Scientist: The binder covers a mostly helical surface of an HPt domain-containing protein from Treponema sp., where methionines and other nonpolar side chains lie beside polar ones.

The target sequence is MDLCETLATINVDIEEALGRFMGNKDLLVMMYKKMPDSINKNKDIIPDIQAGNIDAAIQKAHTLKGNMGNLSIKPMYEAYAKITEQLRAGDTAGATEGVNAIQDYQNKLLEILANC

The starting design, a 63-residue minibinder, is DRLSPEEFRFARILLRVLVEMARSNGLSPENARKVRRLVRKFQAGRGSFTRADFNELIRILRQ

A model of the two together, with the target as the first chain:
Amino acid sequence: MDLCETLATINVDIEEALGRFMGNKDLLVMMYKKMPDSINKNKDIIPDIQAGNIDAAIQKAHTLKGNMGNLSIKPMYEAYAKITEQLRAGDTAGATEGVNAIQDYQNKLLEILANC
Amino acid sequence: DRLSPEEFRFARILLRVLVEMARSNGLSPENARKVRRLVRKFQAGRGSFTRADFNELIRILRQ
């Protein structure tokens, strides 16, 4: 299966993403391939929470929310949207739970993108 | 040339990634400067952000 077909099997809305990219599949694929760097730079949210660096944790969660939403990676978009709101409300326990809950999906996405 | 509204929204998605790369030293100093210029033109509105600007944005992404 090509990359987009594989991503569709893990609840990435390829049709929606292609719509935003005006049918430019080559550019869409290029953007998916840039996501491992974005994810890895922004993934360490729990250490920021534990250090009391809540603004940094919010910035990371908000960055991931934006990128995942623009590329229609629905499970991560929904997770980091909720985590962002939890952190803004002071719900650090809920945010921590949310980060832990999305890790298996996130690791699967990273595995798919590493092999493309 | 003036971008369509759809193309302008698409340019915003691409610029978001380039800005992240610039902040994390993922671009050469020259390309980071170009990205900052492109952001200023984008913020000035669809009339200011040209097809030449869009093409430059794509060129930087492909590097």

How are changes to it judged?

Colleague: Each design is compared with the baseline, the best one so far. All structures and effects on binding are computed, not measured.

Scientist: What does Met21→Leu do in the binder's first helix?

Colleague: It ranks worse and is dropped. Leucine rests against the target's Lys34 as methionine does, and binder Val17 gains a contact with that lysine, so the contacts don't explain the decline.

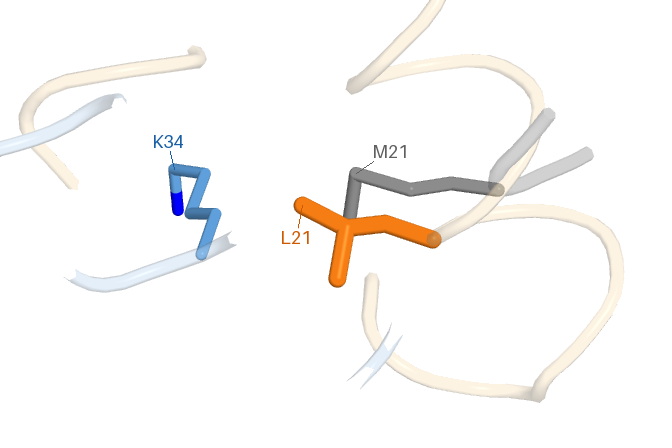
Met21→Leu beside target Lys34, with the old side chain gray, the new one orange and target residues blue. Only one of the repeated predictions is pictured each time, with dashes for its possible hydrogen bonds; only those that persist from model to model count as bonds in the text.

Scientist: And Val17→Trp, in the same helix?

Colleague: Computed binding goes up sharply, making this the baseline. Valine reaches only target Met31, whereas tryptophan spreads across Met31, Lys34, Met35 and Ser38. The large ring probably covers nonpolar surface that valine leaves open, outweighing a few contacts lost elsewhere.

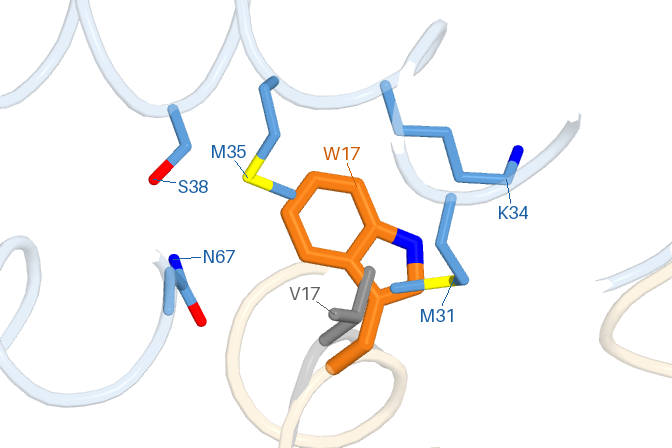
Val17→Trp with target Met31, Lys34, Met35, Ser38 and Asn67.

Scientist: How about Phe10→Asp/Trp17→Gln/Ser24→Gln?

Colleague: That ranks far worse, and no reliable bound structure emerges. In the baseline, Phe10 lies against target Phe21, Met22 and Leu27, while Ser24 hydrogen-bonds to target Lys41. Making both Phe10 and Trp17 polar plausibly removes much of the hydrophobic contact, though the swaps can't be judged separately.

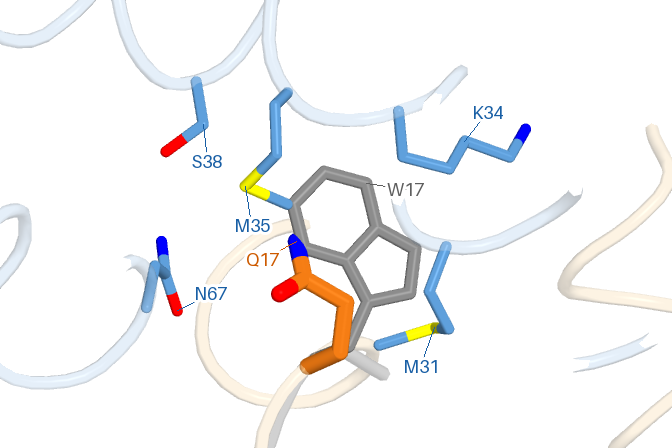
Trp17→Gln with target Met31, Lys34, Met35, Ser38 and Asn67.

Scientist: What about Phe10→Trp alone?

Colleague: It is predicted to weaken binding greatly, again leaving the binder's placement uncertain. Tryptophan is still aromatic, so I suspect the space by target Phe21, Met22 and Leu27 can't accommodate its extra bulk.

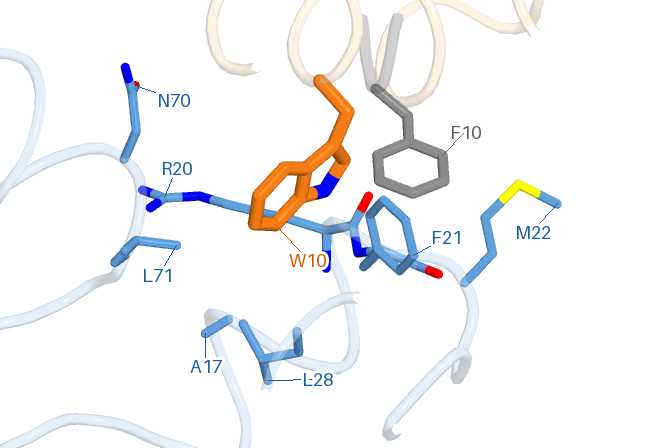
Phe10→Trp amid target residues including Arg20, Phe21, Met22 and Asn70.

Scientist: And Phe10→Leu?

Colleague: That is predicted to boost binding and joins Trp17 in the baseline. Leucine keeps only the contact with target Phe21, but binder Leu14 and Ile58 now reach target Leu27, and Leu61 regains a backbone hydrogen bond to target Lys34. A smaller side chain may let its neighbors settle closer.

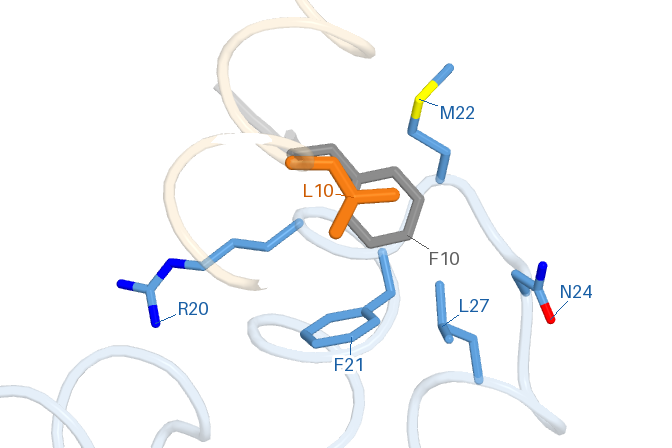
Phe10→Leu with target Arg20, Phe21, Met22, Asn24 and Leu27.

Scientist: What comes of Leu10→Ile/Ser24→Tyr/Ile58→Phe?

Colleague: Computed binding goes down steeply. Isoleucine touches target Met22 as well as Phe21, tyrosine moves the hydrogen bond from target Lys41 to Asn42, and Phe58, in the third helix, stays on target Leu27. Meanwhile binder Glu7 loses Met22 and Leu14 loses Phe21. The new shapes may disturb the fit, but no single swap can be blamed.

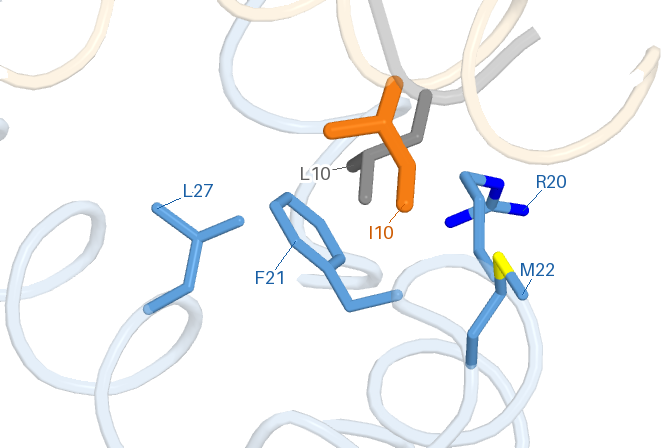
Leu10→Ile with target Arg20, Phe21, Met22 and Leu27.

Scientist: Then Glu20→Thr/Leu61→Met/Arg62→Glu, across the first and third helices?

Colleague: The combination is computed to be highly unfavorable. Glu20 hydrogen-bonds to target Ser38, Asn42 and Asn67, while the shorter threonine only grazes Thr63. Met61 gives up leucine's contact with target Met30, though Glu62 touches that residue as arginine does. The lost hydrogen bonds are a plausible cost, but their share is unknown.

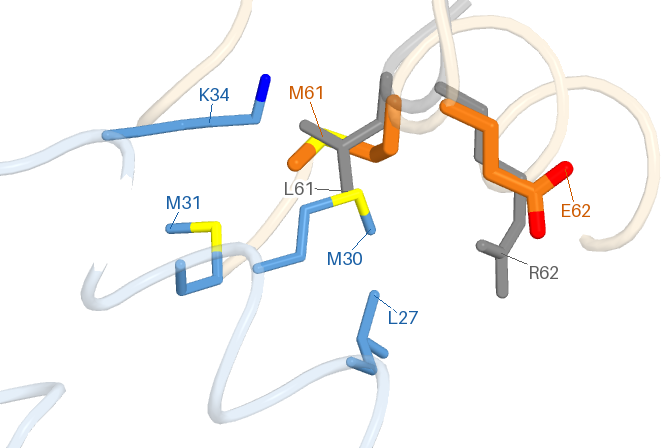
Leu61→Met/Arg62→Glu with target Leu27, Met30, Met31 and Lys34.

Scientist: Where does Glu6→Trp/Ile13→His/Trp17→Gln land?

Colleague: It ranks much worse, with no dependable arrangement of the complex. In the baseline, Glu6 touches the target's loop residue Met22, and Ile13 lies against target Arg20, Phe21 and Asn70. Both designs with Gln17 fare badly, which suggests a polar amide suits the nearby methionines poorly, although each carries other swaps.

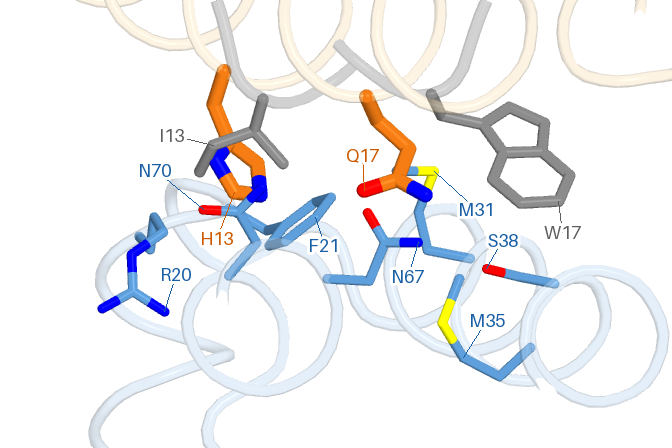
Ile13→His/Trp17→Gln with target residues including Phe21, Met31, Met35 and Asn70.

Scientist: And Arg16→Gly/Trp17→Leu/Glu20→Ser?

Colleague: Computed binding hardly moves, so the baseline stays. Glycine loses arginine's hydrogen bonds to the backbone of target His62 and Thr63. Leucine keeps target Met31, Lys34 and Met35 but not Ser38, and serine bonds only to target Asn67. Binder Ser24 also loses its hydrogen bond. Either these polar contacts are dispensable here or something offsets their loss.

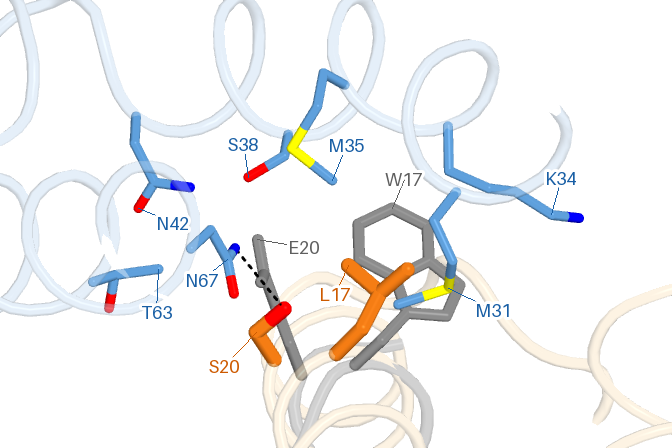
Trp17→Leu/Glu20→Ser with target residues including Met31, Met35, Asn42 and Asn67.

Scientist: What happens with Leu15→Val/Trp17→Leu/Leu61→Ala?

Colleague: It ranks about level and isn't adopted. Neither residue at binder position 15 makes lasting contact with the target. Leu17 here meets target Met31, Met35, Asn67 and Leu71. Ala61 keeps target Met31 and the backbone hydrogen bond to Lys34, but no longer nestles against Met30 or Lys34.

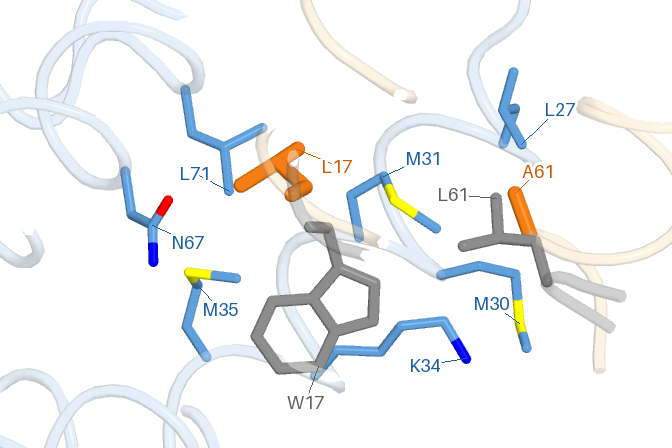
Trp17→Leu/Leu61→Ala with target residues including Met30, Met31, Met35 and Leu71.

Scientist: And Leu61→Ala by itself?

Colleague: Alone, it is predicted to diminish binding. Leucine lies across target Met30, Met31 and Lys34, while alanine only brushes Met30 and Lys34. Binder Trp17 also loses target Met35 and Ser38. Leu61 seems to help seat the binder, and the previous design's other swaps may compensate for its removal.

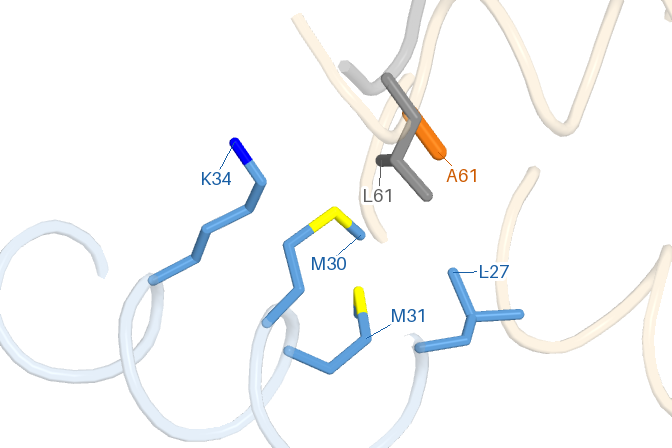
Leu61→Ala with target Leu27, Met30, Met31 and Lys34.

Scientist: How does Leu14→Val/Leu61→Asp/Arg62→Val fare?

Colleague: It ranks far worse, and the binder sits differently. Leu14 contacts target Phe21, Leu27 and Met31, but valine scarcely reaches the first two. Asp61 forms a salt bridge with target Lys34, and position 62 moves from target Met30 to Asn67. The new charge pair apparently can't make up for the lost nonpolar packing.

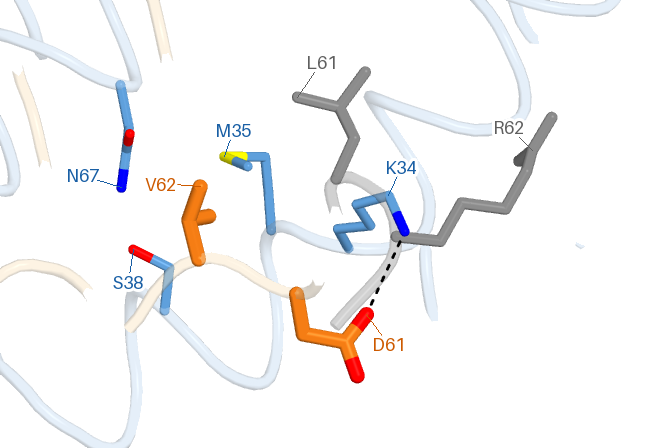
Leu61→Asp/Arg62→Val, with the old binder laid onto the new pose, near target Lys34, Met35, Ser38 and Asn67.

Scientist: What about Leu14→Ala/Arg16→Tyr/Glu20→Phe?

Colleague: These are predicted to weaken binding severely, and the model finds no convincing placement. Alanine removes most of a nonpolar anchor, while two rings replace side chains that hydrogen-bond to the target. Lost packing, crowding or both could be responsible.

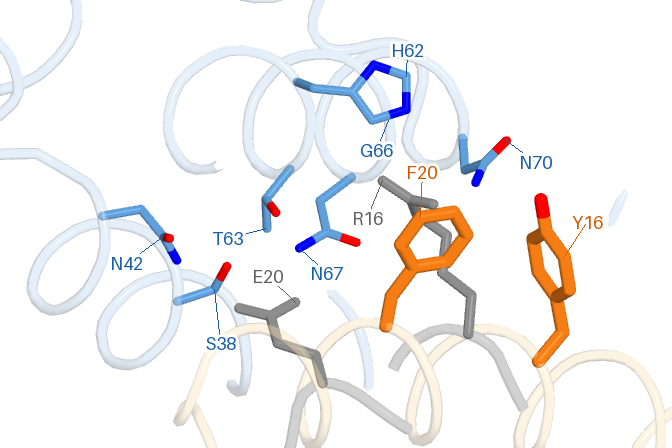
Arg16→Tyr/Glu20→Phe with target residues including Ser38, Asn42, His62, Thr63 and Asn67.

Scientist: What does Met21→Leu do on the present baseline?

Colleague: This time computed binding is essentially unchanged, and methionine stays. Either side chain only skims target Lys41. Position 21 rests on target Lys34 in the starting design but now seems peripheral, which may be why the same swap matters less.

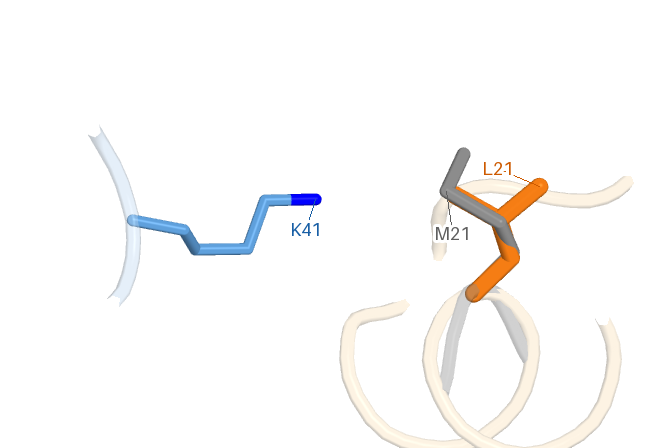
Met21→Leu beside target Lys41.

Scientist: And Ser24→Phe?

Colleague: It is computed to be roughly neutral and isn't kept. Phenylalanine lies against target Lys41 but can't make serine's hydrogen bond. Either that bond contributes little, or contact between the ring and lysine's carbon chain replaces it.

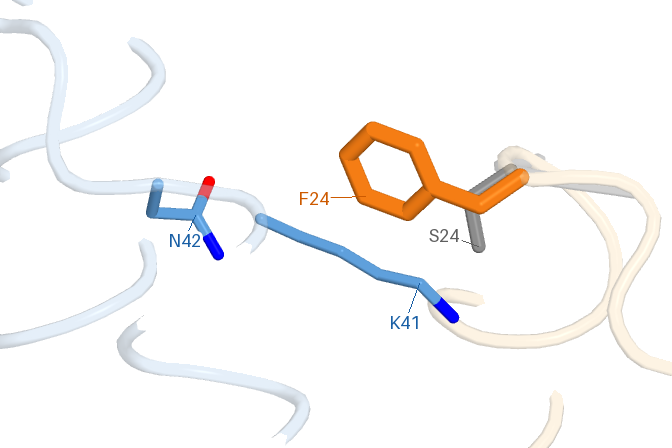
Ser24→Phe with target Lys41 and Asn42.

Scientist: How about Ile13→Ala/Glu20→Ala/Arg46→Glu?

Colleague: Computed binding goes down a long way. Ala13 loses target Phe21 and Asn70 and hardly reaches Arg20, and Ala20 makes none of glutamate's hydrogen bonds. Position 46, in a binder loop, has no persistent target contact either way. The two truncations are the likelier cause, though neither is isolated.

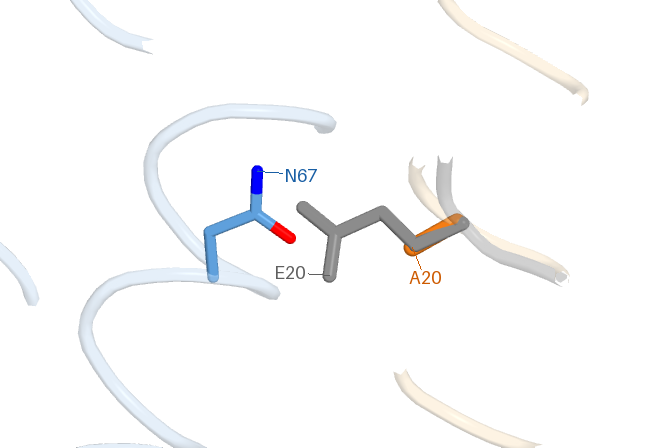
Glu20→Ala near target Asn67, with the old binder laid onto the new pose.

Scientist: And Arg16→Gly/Trp17→Leu/Glu30→Ala?

Colleague: This is predicted to strengthen binding and becomes the baseline. Gly16 gives up arginine's contacts, Leu17 lies against target Met31, Lys34 and Met35, and position 30, in the second helix, makes no lasting target contact before or after. Binder Leu14 loses target Phe21 too, so the contacts don't account for the gain. The earlier design with Gly16 and Leu17 only ties. It has Ser20 and Glu30, so keeping Glu20, adding Ala30 or both could make the difference.

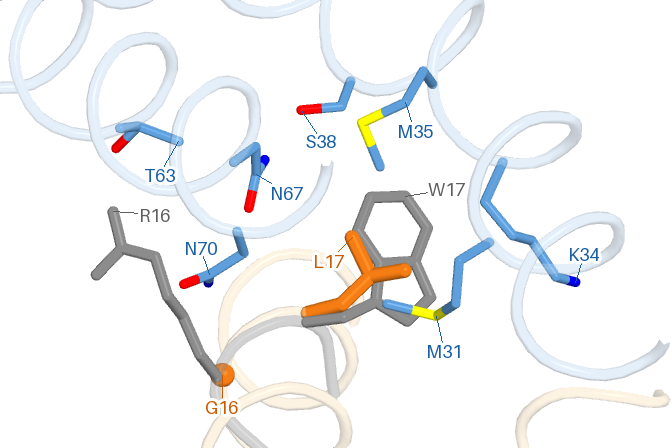
Arg16→Gly/Trp17→Leu with target residues including Met31, Lys34, Met35 and Thr63.

Scientist: Which design is best overall?

Colleague: That one, carrying Phe10→Leu/Arg16→Gly/Val17→Leu/Glu30→Ala relative to the start. It ranks far better than the starting design, and its interface is predicted with confidence.

Its sequence is DRLSPEEFRLARILLGLLVEMARSNGLSPANARKVRRLVRKFQAGRGSFTRADFNELIRILRQ

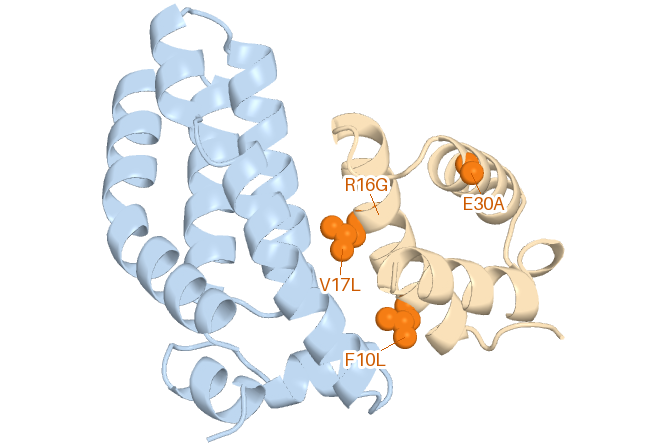
The whole final complex, with the target pale blue, the binder pale orange and side chains that differ from the start as orange spheres.

Scientist: So what does this target want from a binder?

Colleague: The predictions favor well-fitted nonpolar side chains along target Phe21, Leu27, Met30, Met31 and Met35. Binder position 17 does best with something hydrophobic and larger than valine, either tryptophan or, alongside other swaps, leucine. Position 10 prefers leucine to phenylalanine, and Leu61 on the third helix is worth keeping. Ile13 and Leu14 also look important, though they change only in combinations.

On the polar side, the predictions lean toward Glu20, which reaches target Ser38, Asn42 and Asn67, although one design with serine there holds level. Arg16 can go in some combinations, and positions 21 and 24 allow some latitude. They argue against tryptophan at 10 and, less directly, against shrinking 13 or 14 or putting polar or charged side chains at 10, 17 or 61.